# Recognition of a DUF3293 protein by a nanobody

An arginine stood in the midst of the site, on a helix that also presented isoleucine, alanine and leucine. Its side chain offered a partner two kinds of surface: a charged tip for hydrogen bonding and a hydrocarbon stem for nonpolar contact. It belonged to the target, a DUF3293 domain-containing protein from Pseudomonadota, and the binder was a nanobody of 126 residues. None of these binders was made or assayed; all structures and outcomes were computed.

Target sequence: MTLKVGLFSSALANLHKTFHVECSVFTTAFNPFSCVVDDDINIARQALLKQDLLEQGLIFIEGIGRHPSGNWPGEPSLLVLGVPLKAAKNLGTRYEQNAVIWNGLDAVPQLMLLR

Starting nanobody: DVQLVESGGGLVQAGGSLRLSCAASGFTFSDKIMYWGRQAPGKGREWVSGIGLKPGVTAYASSVKGRFTISRDNAKNTLYLQMNNLKPEDTALYYCVKNRVTPDSPPLSGRGAYYWGQGTQVTVSS

In silico complex, binder last:
């Protein structure tokens, strides 16, 4: 399944229906504020994000965040199910991200800037 | 100015325990993810544990999980590492670590992306 900002995703809509949720957020703890950091710190940050989600009882699916041009190697990322927009923005801010991708009822991924 | 001052290291026999402290200043401590790192003799630095902003949000390197416990006291601006069942391979200089990156930072990478304290020595004898 590939999510593209601004384009309807039938796979995303089906995923939301399957899990009985109306929204989701695609985010990561990698590279705070888009600054590349050491791999071991990124691993620690992603482990903290996963623990945060588990403590909230949230279901997530692992994925890769990529630049549209394909010349960025991609970042390990999480599609977190059932996260309303306000909570999604708070989550991205906690892990020092510049943006998150939020998916509402229309299953059209939206880039949500946090700054 | 960010300052991270570690303490609590020492010499301990295998199977023993130590508690490390890190006094932090120069930033809003409660708003930042904090980490412990270490460097064993002749080896590169490695992360040991991290702690998030919400209760219960902690992570550990596989080599220390179940033996080490990270915690924080936001009222005292202090980070802790409780180390139990210590092994000779835990011998290292232990560092308190903070992300240096801000929204307005120029691009940073590697060690320039972090503040590291001076470290506290932990030596575990067999």
């Amino acid at each position: 399944m590939t999510l593209k900002v601004g384009l309807f995703s039938s796979a995303l809509a089906n995923l939301h229906k399957t899990f009985h949720v109306e929204c989701s957020v695609f985010t990561t703890a990698f590279n705070p504020f888009s600054c590349v950091v050491d791999d071991d710190i990124n691993i620690a940050r992603q482990a903290l994000l996963k623990q945060d989600l588990l403590e909230q009882g949230l279901i997530f699916i692992e994925g890769i965040g990529r630049h549209p041009s394909g010349n960025w190697p991609g970042e390990p990322s999480l599609l977190v199910l059932g996260v309303p927009l306000k909570a999604a923005k708070n989550l991205g801010t906690r892990y020092e991200q510049n943006a998150v991708i939020w998916n509402g009822l229309d299953a059209v991924p939206q880039l949500m800037l946090l700054r | 100015d960010v300052q991270l001052v570690e303490s609590g290291g020492g010499l301990v026999q295998a199977g023993g325990s130590l508690r490390l402290s890190c006094a932090a200043s120069g930033f809003t401590f409660s708003d930042k993810i904090m980490y412990w790192g270490r460097q064993a003799p002749g080896k590169g630095r490695e992360w040991v544990s991290g702690i998030g902003l919400k209760p219960g949000v902690t992570a550990y390197a596989s080599s220390v999980k179940g033996r080490f416990t990270i915690s924080r006291d936001n009222a005292k601006n202090t980070l802790y590492l409780q180390m139990n069942n210590l092994k000779p391979e835990d011998t290292a200089l232990y560092y308190c670590v903070k992300n240096r990156v801000t929204p307005d930072s120029p691009p940073l990478s590697g060690r320039g992306a972090y503040y590291w304290g001076q470290g506290t020595q932990v030596t575990v004898s067999s």

Residues were numbered sequentially along each chain, without an antibody numbering scheme. The arginine, the target's Arg45, formed a hydrogen bond with Tyr35 of the binder. All three binding loops (CDR1, CDR2 and CDR3) met the target, as did the binder's framework residue Trp47. Each design was made by editing the baseline, meaning the best binder up to that point.

## 1. Glycine 50 to tyrosine and tyrosine 114 to methionine

The binder with glycine 50 to tyrosine and tyrosine 114 to methionine was predicted to underperform the baseline by a wide margin. Gly50 in CDR2 had grazed the target's Leu48, while Tyr114 in CDR3 had rested against the target's Val37 and Ile41. The variant could not be placed reliably on the target. Crowding at position 50, loss of the ring at 114, or both could have been responsible, and neither edit was kept.

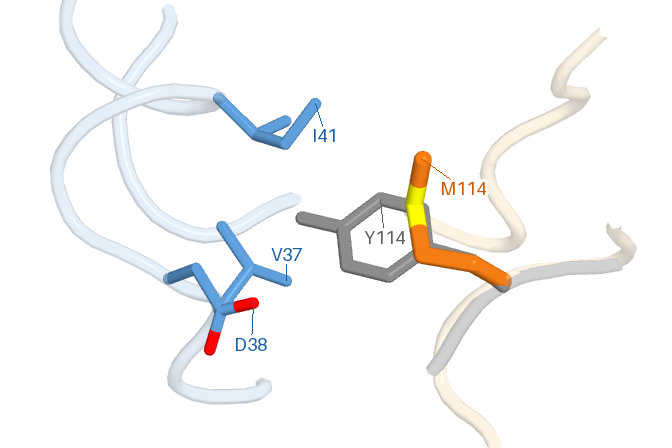
Tyrosine 114 to methionine, overlaid on the baseline pose, with the old side chain gray, the new one orange and the target's Val37, Asp38 and Ile41 blue. Throughout, dashed lines are the polar contacts of just the one model drawn; the text follows the consensus of the predictions, so the two can differ.

## 2. Tyrosine 35 to phenylalanine

With tyrosine 35 changed to phenylalanine, the modelled complex held together about as tightly as the baseline. Tyr35 in CDR1 had lain against the target's Ile41, Ala44 and Arg45. Phenylalanine gave up the hydrogen bond to Arg45 and exchanged Ile41 for Leu48, while the binder's Asn99 settled against the target's Glu96. The hydroxyl thus seemed dispensable while the ring remained. The baseline retained tyrosine.

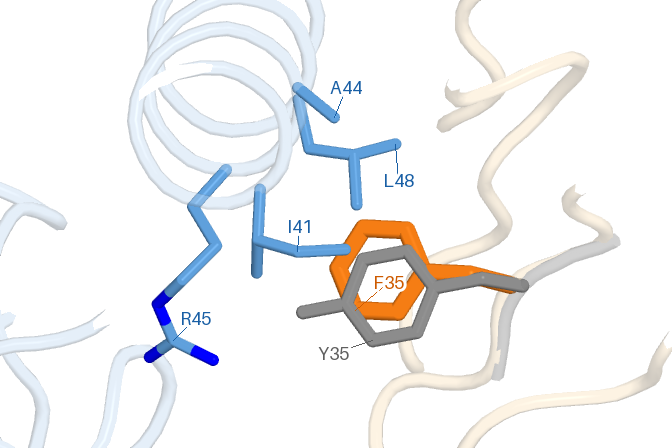
Tyrosine 35 to phenylalanine, beside the target's Ile41, Ala44, Arg45 and Leu48.

## 3. Lysine 54 to asparagine

The lysine 54 to asparagine variant was expected to associate with the target less readily than the baseline. Lys54 in CDR2 had formed a salt bridge with the target's Asp52 and leaned on the target's Arg94, despite their like charges. Asparagine made no lasting contact. Elsewhere, the binder's Lys32 gained a salt bridge to the target's Glu96 and the binder's Val57 reached the target's Gln51, apparently without making up the loss. The edit was dropped.

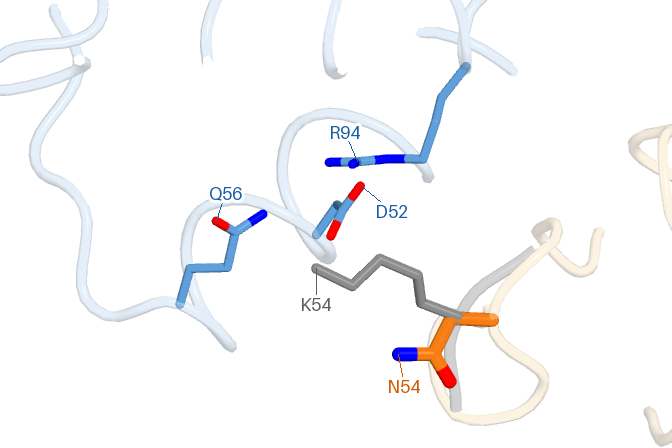
Lysine 54 to asparagine, with the target's Asp52, Gln56 and Arg94.

## 4. Proline 103 to valine and tyrosine 114 to histidine

The variant combining proline 103 to valine with tyrosine 114 to histidine lost a great deal of predicted affinity. Pro103 in CDR3 had sat against the target's Phe33 and Arg115, with a backbone hydrogen bond to the latter, and Tyr114 had covered the target's Val37 and Ile41. No dependable binding arrangement emerged. A loop loosened by losing proline and a more polar ring at 114 were both plausible causes, and the pair was discarded.

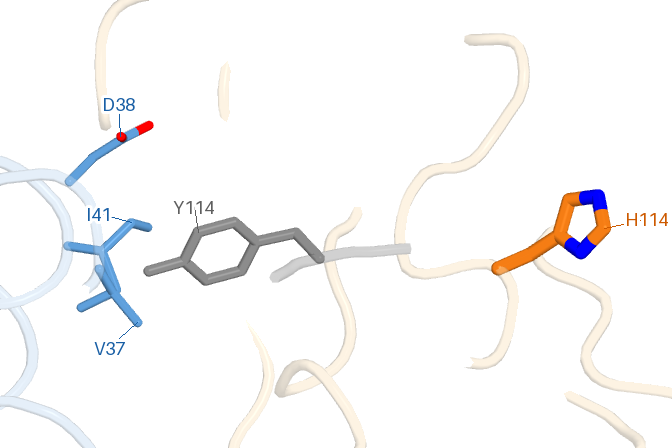
Tyrosine 114 to histidine, overlaid on the baseline pose near the target's Val37, Asp38 and Ile41.

## 5. Serine 109 to threonine

Following serine 109 to threonine, computed affinity stayed near that of the baseline. Both residues only brushed the target's Val36, so the extra methyl group probably had little to act on at this fringe of CDR3. Serine stayed.

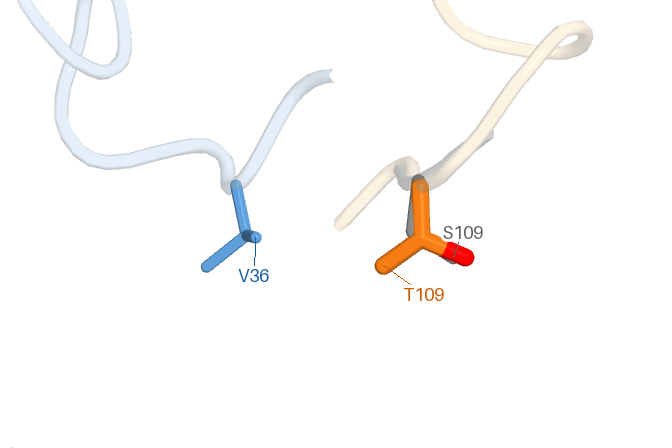
Serine 109 to threonine, next to the target's Val36.

## 6. Glycine 50 to glutamate

Relative to the baseline, glycine 50 to glutamate made the nanobody a far poorer binder in the prediction. Glycine had made only glancing contact with the target's Leu48, yet the variant found no convincing position and was set aside. The likely reading was that the backbone here ran too near the target helix to admit a long, charged side chain.

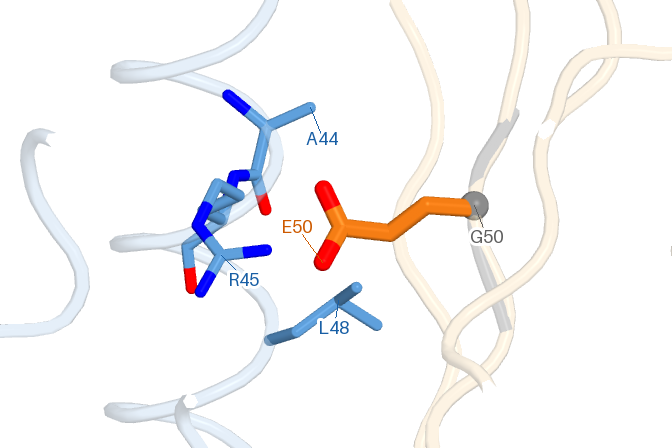
Glycine 50 to glutamate, overlaid on the baseline pose by the target's Ala44, Arg45 and Leu48.

## 7. Asparagine 99 to arginine

The binder with asparagine 99 to arginine fell far short of the baseline in predicted binding. Asn99 in CDR3 had formed a hydrogen bond with the target's Glu96. Arginine could in principle have paired with that acid, but no trustworthy complex was obtained. Its length, or its charge so near the target's Arg45, may have outweighed any attraction. The baseline stood.

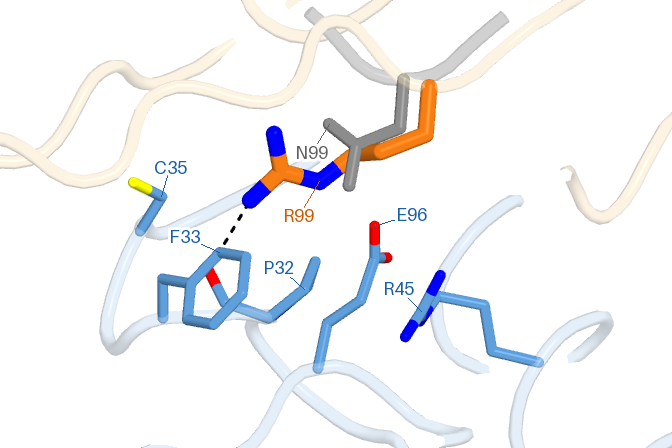
Asparagine 99 to arginine, among the target's Pro32, Phe33, Cys35, Arg45 and Glu96.

## 8. Glycine 50 to aspartate

The complex with the glycine 50 to aspartate variant was computed to be much less tight than the baseline. Where glycine had skimmed the target's Leu48, aspartate left the binder's placement uncertain. The shorter acid fared as glutamate had, which suggested little room, a high cost for burying charge, or both. Glycine remained.

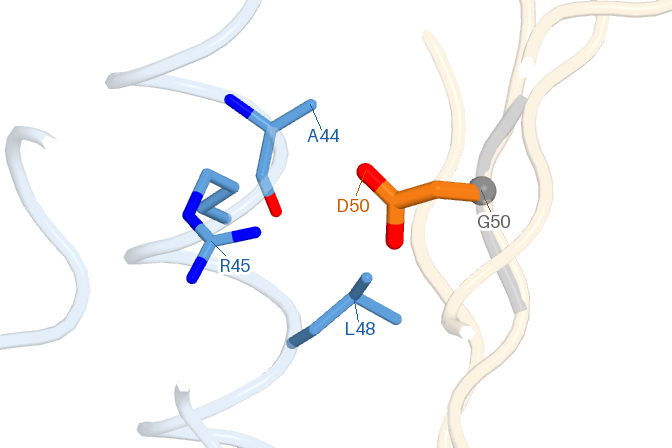
Glycine 50 to aspartate, overlaid on the baseline pose by the target's Ala44, Arg45 and Leu48.

## 9. Lysine 54 to leucine

The lysine 54 to leucine variant was predicted to associate more readily than the baseline. Leucine surrendered the salt bridge to the target's Asp52 but stayed against the target's Arg94, now without a positive charge beside it. Asparagine had also removed that charge, but had lost the contact. Together the two designs suggested that nonpolar contact with Arg94 mattered more than the salt bridge. Leu54 entered the baseline.

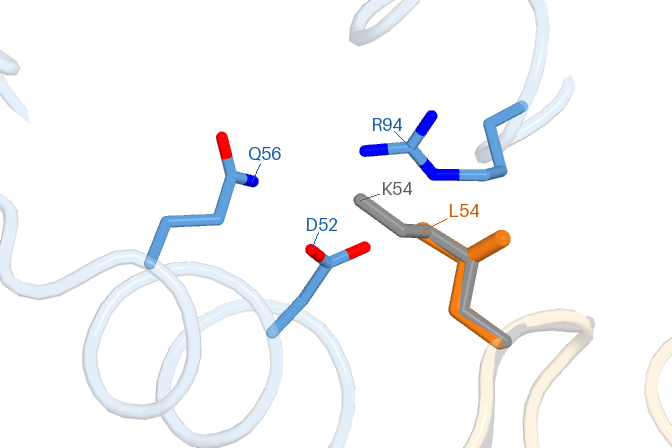
Lysine 54 to leucine, with the target's Asp52, Gln56 and Arg94.

## 10. Leucine 54 to glutamate and proline 55 to glutamate

The variant carrying leucine 54 to glutamate and proline 55 to glutamate lost modelled affinity. Glu54 still lay against the target's Arg94 but formed no salt bridge, and the faint contact between the binder's Pro55 and the target's Glu55 disappeared. The new acids may have been repelled by the target's Asp52 and Glu55, or the loop may have missed its proline. The effects could not be separated, and neither edit was retained.

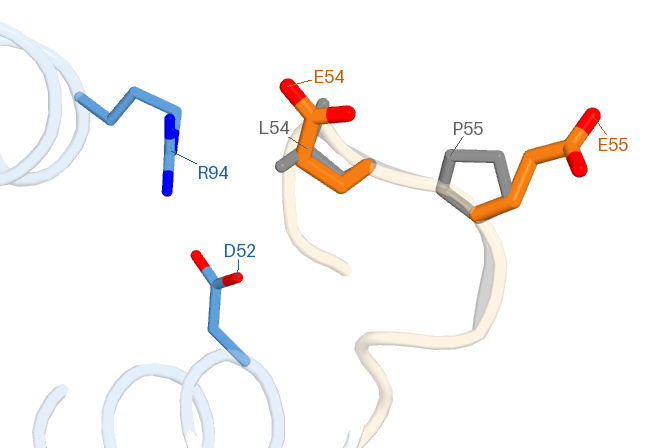
Leucine 54 to glutamate and proline 55 to glutamate, with the target's Asp52 and Arg94.

## 11. Proline 107 to arginine and glycine 112 to aspartate

After proline 107 to arginine and glycine 112 to aspartate, predicted affinity rose above the baseline. Neither CDR3 position had a persistent contact with the target before or after, so contacts did not explain the gain. An effect on loop shape was possible, but neither edit could be credited alone. Both were carried forward.

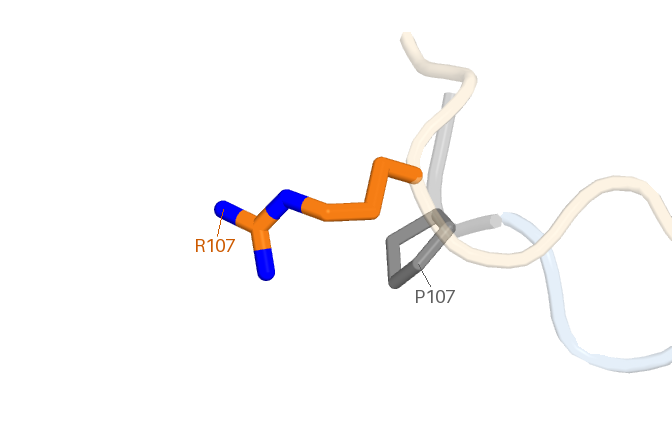
Proline 107 to arginine, with no target residue near enough to be drawn.

## 12. Proline 103 to glutamate

Against the new baseline, proline 103 to glutamate was expected to make a poorer binder. Like proline, glutamate touched the target's Phe33 and Arg115, and it added a salt bridge to Arg115. That ion pair presumably failed to repay the loss of a rigid, nonpolar ring suited to an aromatic neighbour. Proline was kept.

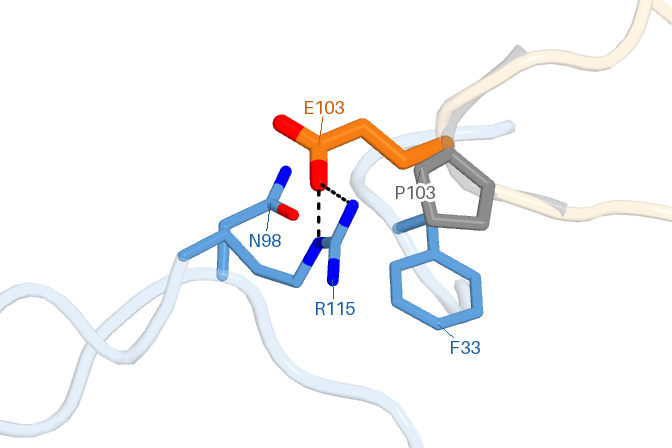
Proline 103 to glutamate, beside the target's Phe33, Asn98 and Arg115.

## 13. Valine 57 to leucine

The binder with valine 57 to leucine greatly underperformed the baseline in the prediction. Val57 in CDR2 had fitted against the target's Leu48 and Asp52, whereas the leucine variant had no well-defined place on the target. Both side chains are nonpolar, so the extra carbon or the different branching probably upset a close fit. The edit was not adopted.

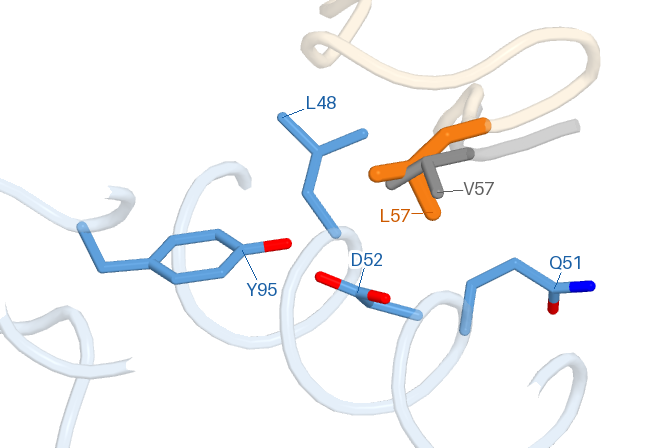
Valine 57 to leucine, with the target's Leu48, Gln51, Asp52 and Tyr95.

## 14. Glycine 50 to aspartate and threonine 102 to valine

With glycine 50 to aspartate and threonine 102 to valine, the modelled complex was far weaker than the baseline. Gly50 had lightly met the target's Leu48, and Thr102 the target's Phe33; the variant yielded no reliable arrangement. Aspartate 50 alone had caused a large loss in design 8 and could have accounted for this one, leaving the effect of valine unknown. Both edits were dropped.

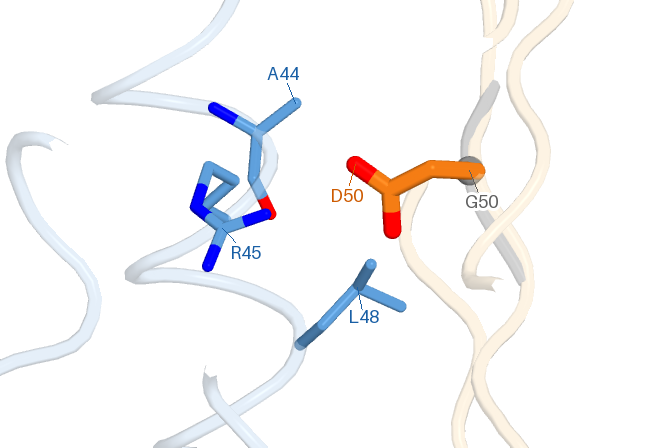
Glycine 50 to aspartate, laid onto the baseline pose with the target's Ala44, Arg45 and Leu48.

## 15. Tyrosine 35 to arginine

The tyrosine 35 to arginine variant suffered a large loss of computed affinity. Tyrosine had covered the target's Ile41, Ala44 and Arg45, and with arginine the binding geometry became uncertain. Since phenylalanine had been tolerated, the missing hydroxyl was an unlikely cause. More probably the site needed the ring, or resisted a positive charge beside Arg45. Tyrosine stayed.

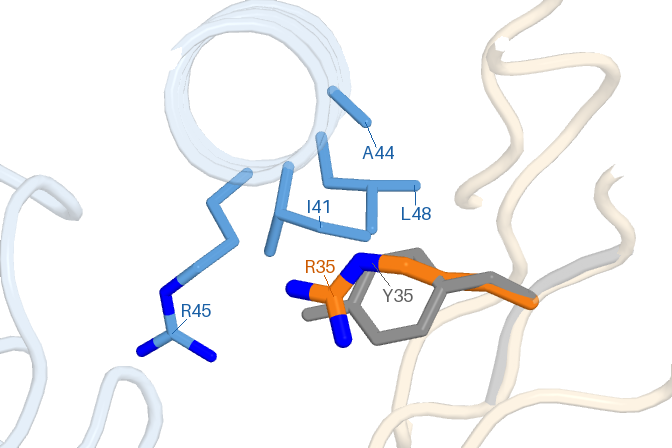
Tyrosine 35 to arginine, overlaid on the baseline pose among the target's Ile41, Ala44, Arg45 and Leu48.

## 16. Arginine 111 to leucine

Compared with the baseline, arginine 111 to leucine gave a poorer predicted binder. Arg111 in CDR3 had only just reached the target's Asp38, and leucine held no regular contact. So faint a contact hardly explained the loss, although longer-range attraction to this acidic stretch of the target may have contributed. Arginine was retained.

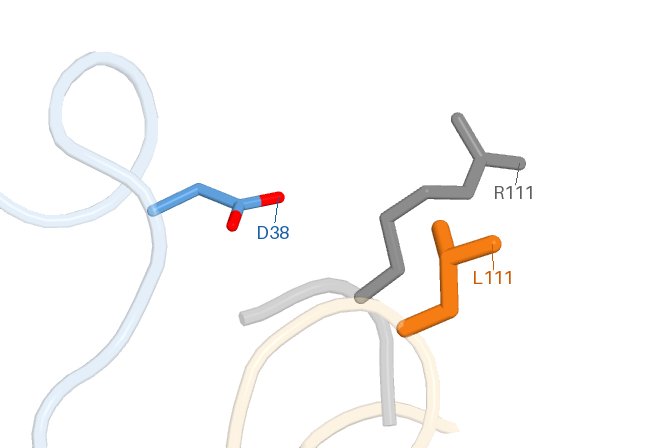
Arginine 111 to leucine, near the target's Asp38.

## 17. Asparagine 99 to leucine

Following asparagine 99 to leucine, modelled affinity increased over the baseline. The hydrogen bond to the target's Glu96 gave way to close contact with the target's Pro32, Ile41 and Arg45. Those residues apparently offered a largely nonpolar recess that suited leucine, a reading consistent with the large loss predicted for arginine here. The edit was kept.

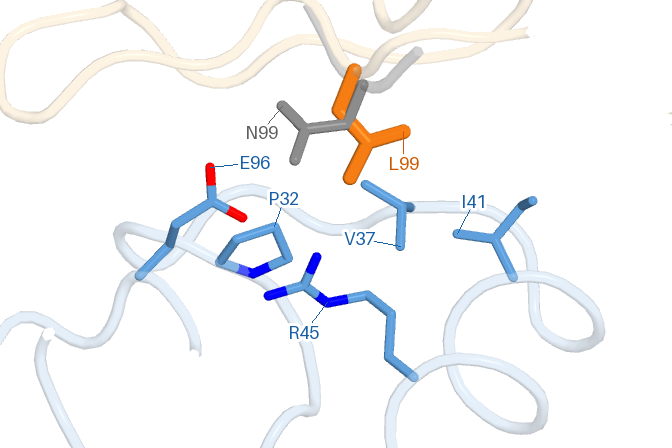
Asparagine 99 to leucine, among the target's Pro32, Val37, Ile41, Arg45 and Glu96.

## The resulting binder

Design 17 was the best overall. It carried lysine 54 to leucine, asparagine 99 to leucine, proline 107 to arginine and glycine 112 to aspartate. It was predicted to bind far better than the starting nanobody, and its interface was modelled with confidence.

Final nanobody: DVQLVESGGGLVQAGGSLRLSCAASGFTFSDKIMYWGRQAPGKGREWVSGIGLLPGVTAYASSVKGRFTISRDNAKNTLYLQMNNLKPEDTALYYCVKLRVTPDSPRLSGRDAYYWGQGTQVTVSS

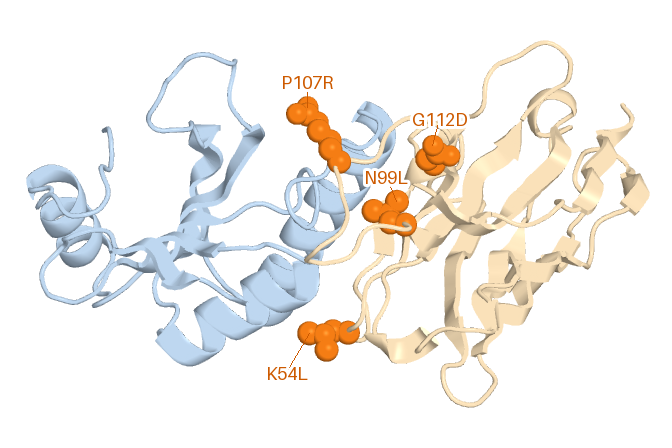
The whole final complex, with the target pale blue, the binder pale orange and the side chains that differ from the start as orange spheres.

## What the predictions favored

The predictions favored a close, largely nonpolar fit along the target helix bearing Arg45. On the binder, this meant an aromatic ring at position 35, leucine at 99, valine at 57 and glycine at 50. Toward the edges, leucine at 54 suited the target's Arg94, and proline at 103 suited the target's Phe33. In CDR3, arginine was preferred to leucine at 111, and Arg107 with Asp112 was favored as a pair, for reasons the contacts left unclear.

The binder's Tyr114 ended against the target's Asp38 and Ile41, hydrogen bonded to the aspartate; it was replaced only alongside other edits, so its own importance remained unresolved. The binder's Ile33, Trp47, Leu53, Ala59 and Val101 completed the interface but were never varied.

The predictions argued against acids at binder position 50, and probably any bulky residue there, against arginine at 35 or 99, and against even the modest enlargement of Val57 to leucine. Polar pairing alone was a poor guide: a design that added a salt bridge lost predicted affinity, while leucines that replaced a salt bridge or a hydrogen bond with nonpolar contact gained it.